Substitutions in a nanobody designed against a bacterial lumazine-binding protein

The target was a lumazine-binding protein from bacteria, possibly a single domain of it.

Target sequence: MVIDEIRSFLNDYFDVLQDQNLTKFDNVFDSGSVLYSAQNGAVVVRPFNDYRVMVQGRESPESKDSPRLDEILMIDILSSEMALVKVRLRLFDSIMADYLNLMKVDGQWRIYAKHFHRVGDAI

Starting nanobody, numbered sequentially along the chain: ELQLVESGGGLVQAGGSLTVSCAASGRTFSGYIMAWSRQAPGKERELVAGIDFVGFAHYADTVKGRFTISRDNAKNTLYLQMNSLKPEDTAMYYCAARNGDFVTLSDRYDYWGQGTQVTVSG

Here is the predicted structure of the unmutated complex.
Amino acid sequence: MVIDEIRSFLNDYFDVLQDQNLTKFDNVFDSGSVLYSAQNGAVVVRPFNDYRVMVQGRESPESKDSPRLDEILMIDILSSEMALVKVRLRLFDSIMADYLNLMKVDGQWRIYAKHFHRVGDAI
Amino acid sequence: ELQLVESGGGLVQAGGSLTVSCAASGRTFSGYIMAWSRQAPGKERELVAGIDFVGFAHYADTVKGRFTISRDNAKNTLYLQMNSLKPEDTAMYYCAARNGDFVTLSDRYDYWGQGTQVTVSG
Repeated sequence: MVIDEIRSFLNDYFDVLQDQNLTKFDNVFDSGSVLYSAQNGAVVVRPFNDYRVMVQGRESPESKDSPRLDEILMIDILSSEMALVKVRLRLFDSIMADYLNLMKVDGQWRIYAKHFHRVGDAI
Repeated sequence: ELQLVESGGGLVQAGGSLTVSCAASGRTFSGYIMAWSRQAPGKERELVAGIDFVGFAHYADTVKGRFTISRDNAKNTLYLQMNSLKPEDTAMYYCAARNGDFVTLSDRYDYWGQGTQVTVSG
């Protein structure tokens, strides 16, 4: 039931983006993970430690009573241990779309790479 | 509560250079997206530069190549180095901060300073 495991993992991912709980964050993101985006002809590279510091240093969406939008658009299962997922979500005043590269290691799913894109303003 | 105070404005000749600073207090600003905005008399406020917490920067076309945004997270200080100044750069310069993962050049910043005046004369 790999699909059910991945759906449960994605709910944890959405929750982490809203509450910014660092213990949950460490269970969702692999410590070697990197986040990437393409912006204005350049690649933004955001290693795990840099993103963790950013999350630690800011107010959470939950603390600001920010609305949520949590959508799973695609789950592409490569094996019982690998998947590619596309999601769309609200983060503060932005609508975001992510590609998440997931791997299951030692019985635990985590993000090993994330490509993220700002779709536009949330109203 | 994050508070932002700008300094370093003044009168400068066209073609000259000036650096303005923004000191953050009340909270550390290391987790915030930071930006500089400006407002000339009779004009709408415009964001001219933004920077994320690791130093990835985005510039408006009107200042690209002349202005440099930078931050010192240990000192909670944001900088804007302005070179090759033109009379059109005359404005009140505001420091701004927002939550989020992206630098944007929109007016949707959460925290704003009171501004520092930059006047460029020919």

Every structure and binding effect described here was predicted by computation rather than measured.

The first mutant carried F53L and F56Y, both in the nanobody's CDR2, and the pair was predicted to be helpful relative to the start. F53 had rested against the target's helical residues D50 and M54, while the smaller leucine settled against V53 and M54. F56 had touched target Q39, A42 and V44, whereas the tyrosine lay along V44 and V45 and hydrogen-bonded to the V45 backbone. A hydroxyl lets an aromatic ring engage the polar groups of a strand, which may have helped, but this mutant could not apportion the credit. It became the current lead.

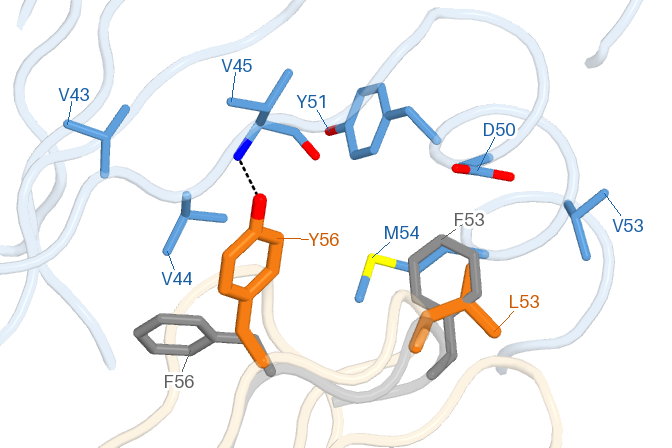
F53L and F56Y near target V44, V45, D50, V53 and M54, with old side chains in gray, new ones in orange and target residues in blue. Dashes in these pictures mark polar contacts in a single prediction; the discussion ignores those that don't recur across predictions.

G100P and R108E, made together in CDR3, were predicted to be very harmful. In the current lead, the G100 backbone hydrogen-bonded to target R58, and R108 formed a salt bridge with target D93. The mutant could not be placed reliably on the target, so its contacts were unknown. Proline restricts the backbone, and glutamate would bring a negative charge toward an aspartate, so either could have been responsible. Neither was kept.

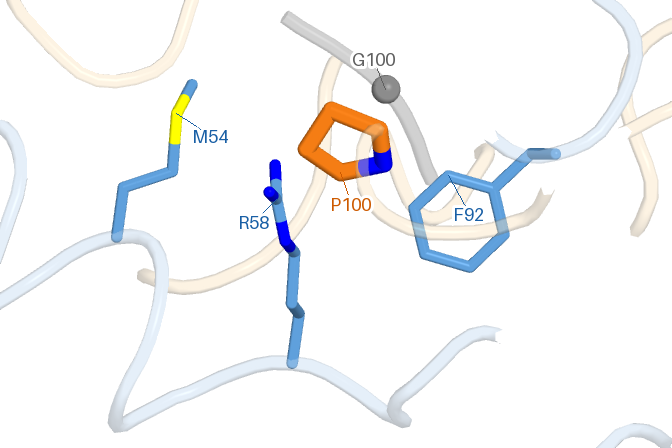
G100P near target M54, R58 and F92, with the mutant laid onto the earlier design's pose.

In CDR1, G31F was predicted to be strongly harmful. The glycine had only grazed target M54, G57 and R58, and with phenylalanine no dependable arrangement of the complex emerged. Light contact need not mean spare room: the ring may have been too bulky so close to the target's helix, or the loop may have needed glycine's flexibility.

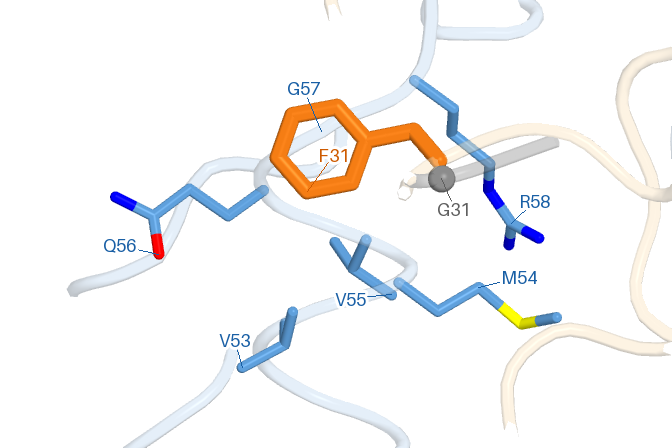
G31F overlaid on the earlier design's pose, beside the target stretch from V53 to R58.

The prediction for Y111M, in CDR3, was harmful. The tyrosine had hydrogen-bonded to target E59 and K64, while methionine, which lacks the hydroxyl, found no lasting partner. Nanobody Y32 also lost its hydrogen bond to target E59. New contacts from nanobody R27 and Y32 to target R58, and from Y56 to target A42, apparently did not compensate. The current lead kept Y111.

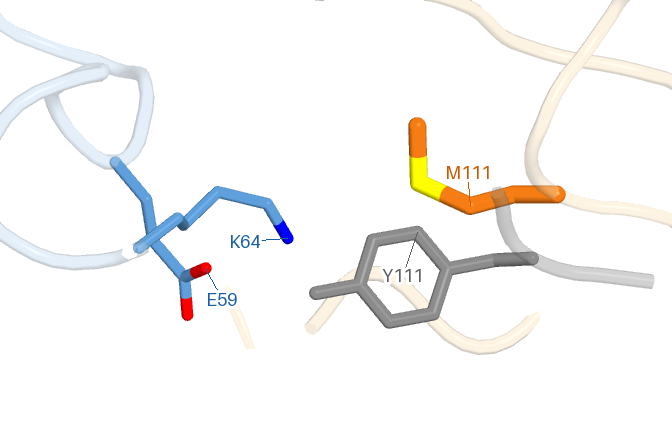
Y111M with target E59 and K64.

The next mutant combined G100M and D101V in CDR3 and was predicted to be severely harmful. Beside the backbone bond from G100 to target R58, D101 had formed a salt bridge with that same arginine, a hydrogen bond to target Y51 and a backbone hydrogen bond to target R46, while nestling against target Y51 and L91. No trustworthy placement was found for the mutant. Valine can supply neither aspartate's charge nor its side-chain hydrogen bonds, which was a plausible cause, although its effect could not be separated from that of methionine.

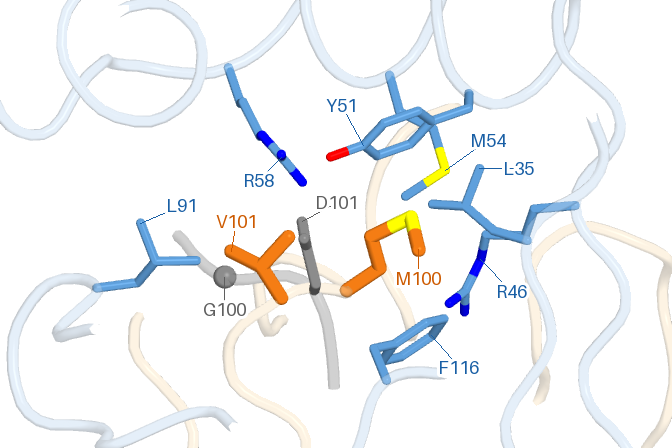
G100M and D101V among target R46, Y51, M54, R58 and L91.

G100P on its own was also predicted to be very harmful. Where glycine had bonded through its backbone to target R58, proline left the nanobody's position uncertain. This substitution was therefore sufficient to do large damage without R108E, whose own effect remained unknown. Proline has no backbone NH and allows few backbone angles, so it probably could not reproduce the shape of this part of CDR3.

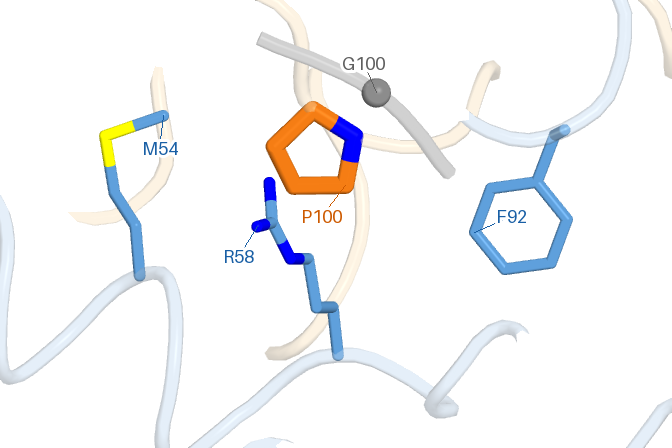
G100P beside target M54, R58 and F92.

F102E, further along CDR3, was predicted to be helpful. The phenylalanine had lain against target Q39, M96, F116 and R118. Glutamate gave up M96 and F116, stayed against Q39 and R118, and added a hydrogen bond to the R118 backbone. Elsewhere, nanobody Y56 gained a hydrogen bond to target N40, and R27 stopped leaning on target E59. A site flanked by glutamine and arginine may suit an acidic side chain better than a hydrophobic ring, even though no salt bridge appeared. This mutant became the current lead.

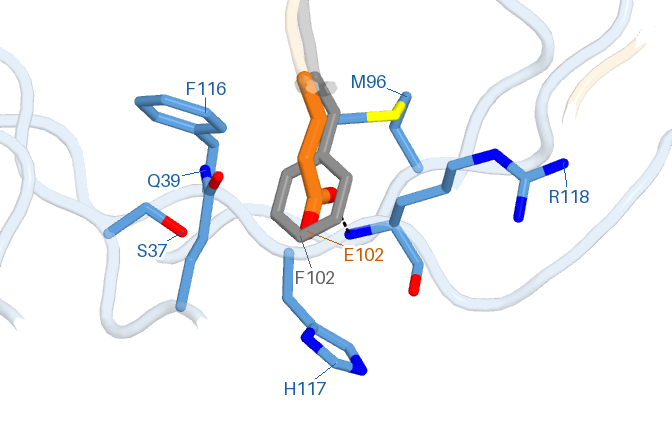
F102E with target Q39, M96, F116 and R118.

Y56F, which restored the starting residue at this CDR2 position, was predicted to be harmful. In the current lead, the tyrosine touched target Q39 and V44 and hydrogen-bonded to N40 and the Q39 backbone. Phenylalanine still covered target Q39, A42 and V44 but made neither bond. Because the two side chains differ only by a hydroxyl, the comparison pointed to that group as useful, probably through its hydrogen bonds. Y56 stayed.

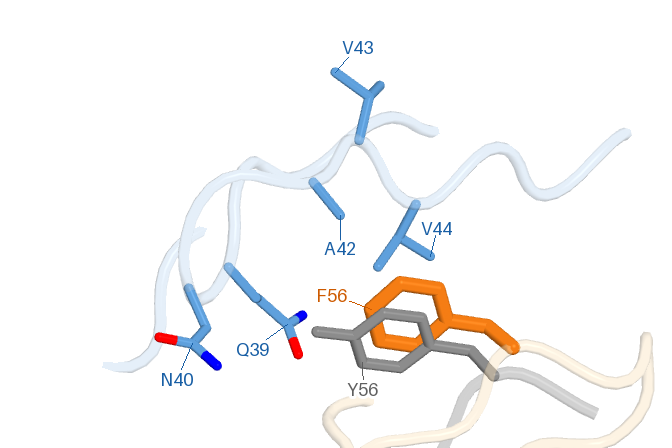
Y56F next to target Q39, N40, A42 and V44.

The CDR3 substitution N99L came out as helpful in the prediction. Asparagine had hydrogen-bonded to target E59 and touched F92. Leucine lost the bond but fitted against target R58 and K64 as well as F92, and nanobody R27 regained its contact with target E59. Arginine and lysine carry their charges on long hydrocarbon stems, which together with a phenylalanine could offer leucine a nonpolar surface. N99L joined the current lead.

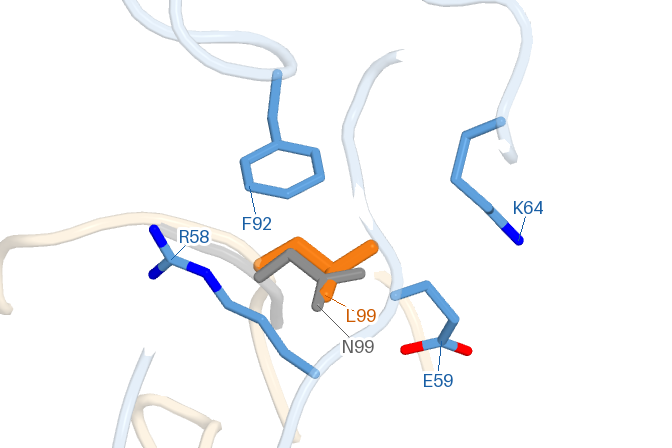
N99L among target R58, E59, K64 and F92.

V54F, in CDR2, was predicted to be harmful. Valine and phenylalanine both sat against target D50, so the larger ring gained no new partner. Meanwhile, nanobody L53 lost the contact it had with D50 in the current lead, and R27 no longer rested on target E59. The added bulk may have nudged the nanobody out of its close fit, and valine was retained.

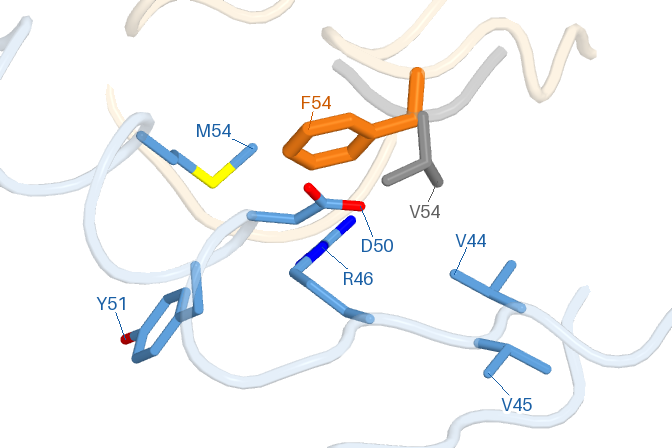
V54F near target V44, R46, D50 and M54.

Two CDR1 substitutions, R27K and G31H, were together predicted to be highly harmful. R27 had hydrogen-bonded to the backbone of target G57 and R58 and lain along R58 and E59. Lysine instead formed a salt bridge with E59, but came near the like charge of target K64. Histidine turned glycine's faint touch into firmer contact with target G57 and R58, including a hydrogen bond to the G57 backbone.

The effects spread further. Nanobody Y56 and H58 gained hydrogen bonds to the target's V45 backbone and Q39 respectively, while Y32 lost its bond to target E59, I33 came off target M54, and L53 came off target D50. The new bonds seemed a poor exchange for the original fit, though neither substitution could be blamed alone. Both were dropped.

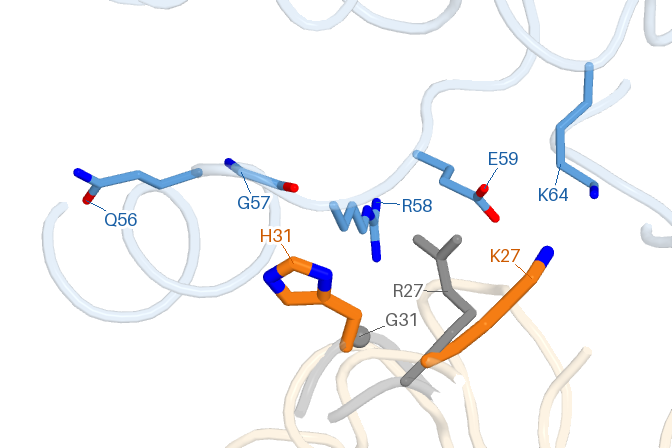
R27K and G31H near target G57, R58, E59 and K64, with the old nanobody laid onto the new pose.

Back in CDR3, L99D was predicted to be very harmful. Aspartate kept leucine's contacts with target K64 and F92 and formed a salt bridge with K64, but it lost R58, and the nanobody shifted on the target. Nanobody E102 gained a hydrogen bond to target Q39, but R27 lost its bond to the target's G57 backbone and its contact with E59, and Y32 lost its bond to target E59. With asparagine and aspartate both ranking below leucine, this position appeared to favor nonpolar bulk over charge pairing.

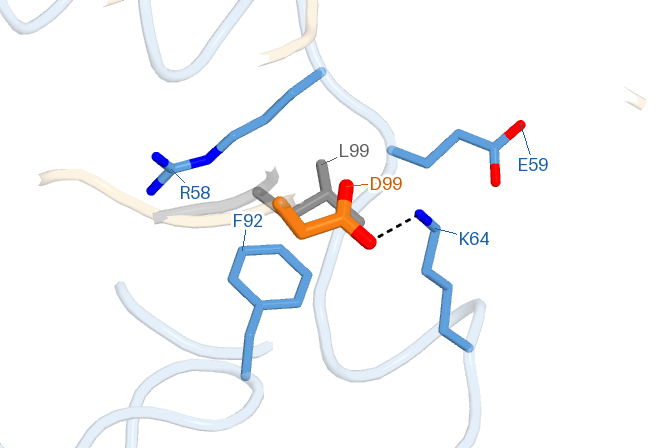
L99D with target R58, E59, K64 and F92.

The prediction for V54L in CDR2 was strongly harmful. Leucine kept valine's contact with target D50 and also reached R46. Nanobody Y56, H58 and D101 picked up contacts with target V45, Q39 and M54 respectively, but R27 lost its bond to the target's G57 backbone, I33 left target M54, and L53 left target D50. As with phenylalanine, a larger residue seemed to disturb the fit along the helix. The contacts did not explain why leucine fared worse than the bigger ring.

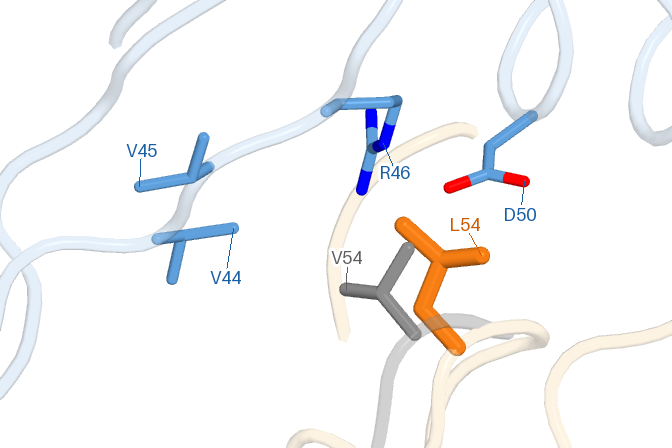
V54L beside target V44, V45, R46 and D50.

I33R, in CDR1, was predicted to be severely harmful. Isoleucine had made a hydrophobic contact with target M54, and the arginine mutant yielded no reliable complex. A long, charged side chain was probably difficult to accommodate against that methionine, and I33 remained in the current lead.

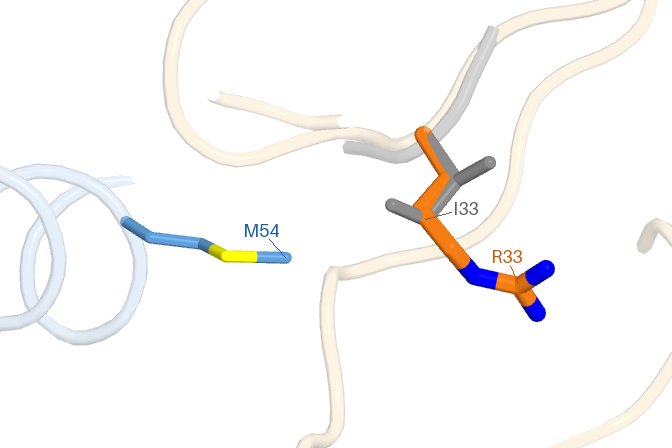
I33R and target M54, with the mutant superimposed on the earlier design's pose.

Pairing D52S with Y56G in CDR2 was predicted to be very harmful. D52 had formed a salt bridge with target R46, and Y56 had engaged target Q39, N40 and V44. How the mutant would sit was unresolved. Serine removes the charge and glycine removes the whole aromatic side chain, so the loop presumably lost support in both places, but the share due to each was unknown.

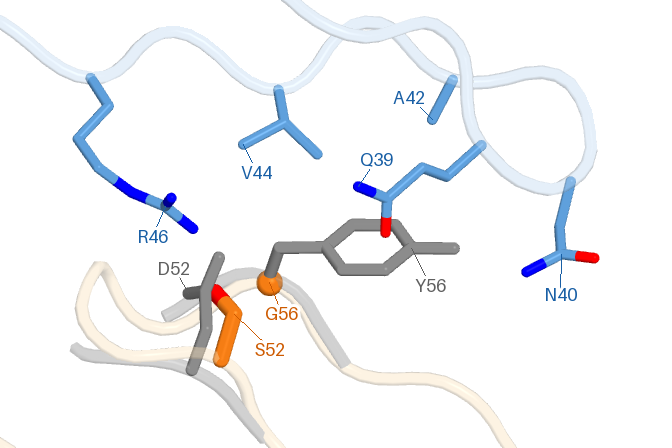
D52S and Y56G laid onto the earlier design's pose, near target Q39, N40, V44 and R46.

G31W, in CDR1, was predicted to be highly harmful. Glycine had only brushed target M54, G57 and R58, and tryptophan left no credible placement from which to read new contacts. Phenylalanine, tryptophan and histidine (the latter alongside R27K) had all fared badly here, consistent with a position that had little room or relied on glycine's backbone freedom.

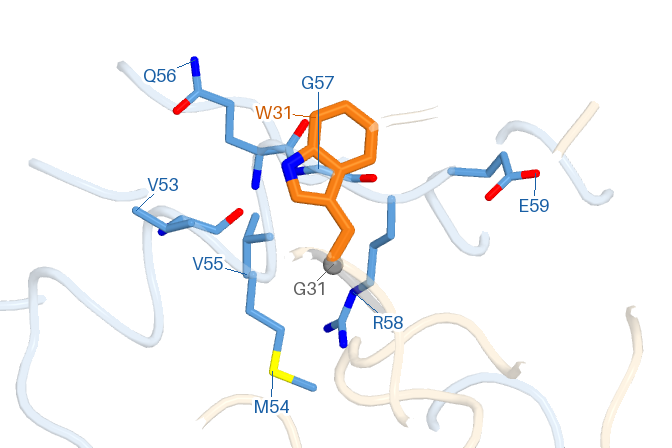
G31W overlaid on the earlier design's pose, along the target stretch from V53 to E59.

V54T in CDR2, combined with R98H in CDR3, was predicted to be strongly harmful. V54 had touched target D50, while R98 had hydrogen-bonded to target S94 despite lying near the positive charge of target R118. The mutant's position on the target was too uncertain to interpret. Threonine is about the size of valine but more polar, and histidine may be too short to reach S94, so either could have mattered. The current lead was unchanged.

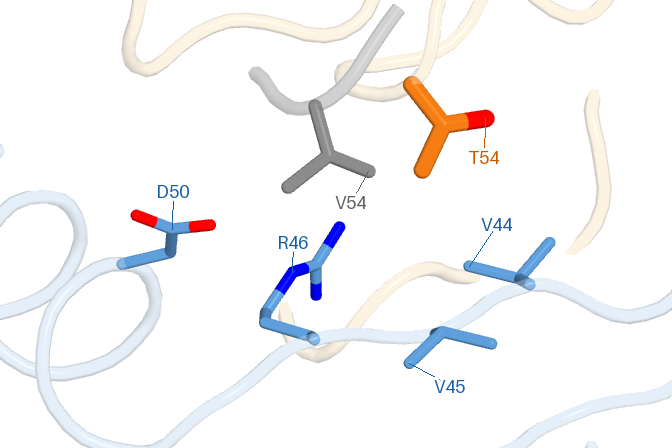
V54T near target V44, V45, R46 and D50.

The best design overall carried F53L, F56Y, N99L and F102E. It was predicted to bind far better than the starting nanobody, and its interface was modelled with confidence.

Best design: ELQLVESGGGLVQAGGSLTVSCAASGRTFSGYIMAWSRQAPGKERELVAGIDLVGYAHYADTVKGRFTISRDNAKNTLYLQMNSLKPEDTAMYYCAARLGDEVTLSDRYDYWGQGTQVTVSG

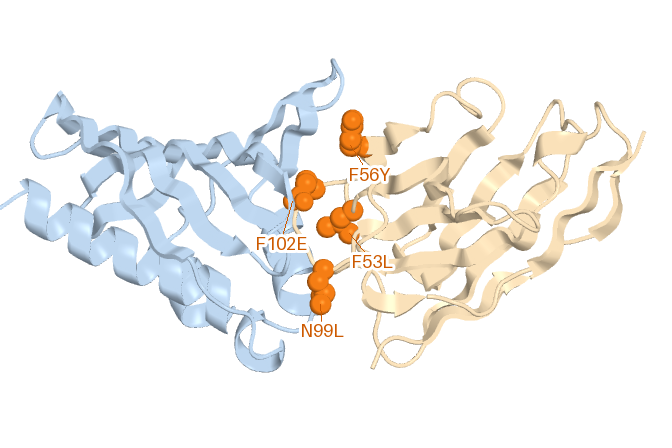
The whole final complex, with the target in pale blue, the nanobody in pale orange and the side chains that differ from the start as orange spheres.

For this target, the predictions favored a CDR3 fitted closely around target R58. That meant a hydrophobic leucine at 99 against target R58, K64 and F92, a glycine at 100 bonding through its backbone, and an aspartate at 101 linking target R46, Y51 and R58, although D101 was never changed alone. Glutamate was preferred to phenylalanine at 102, beside target Q39 and R118, and tyrosine to methionine at 111, where it bonded to target E59.

In CDR2, the predictions favored a tyrosine at 56, whose hydroxyl could engage the target around Q39 and N40, and a compact valine at 54 against target D50. In CDR1, they favored glycine at 31 and a nonpolar isoleucine at 33 against target M54. The best design also had L53 on the target's helix, salt bridges from D52 to target R46 and from R108 to target D93, and hydrogen bonds from R27 and Y32 to the target's G57 to E59 stretch and from R98 to target S94, though none of these residues was tested in isolation.

The predictions disfavored bulk at nanobody positions 31 and 54, proline at 100, arginine at 33 and aspartate at 99. They also argued against judging a substitution by its own new contacts, since mutants that gained a salt bridge or hydrogen bond while loosening CDR1's hold on the target were expected to bind less well.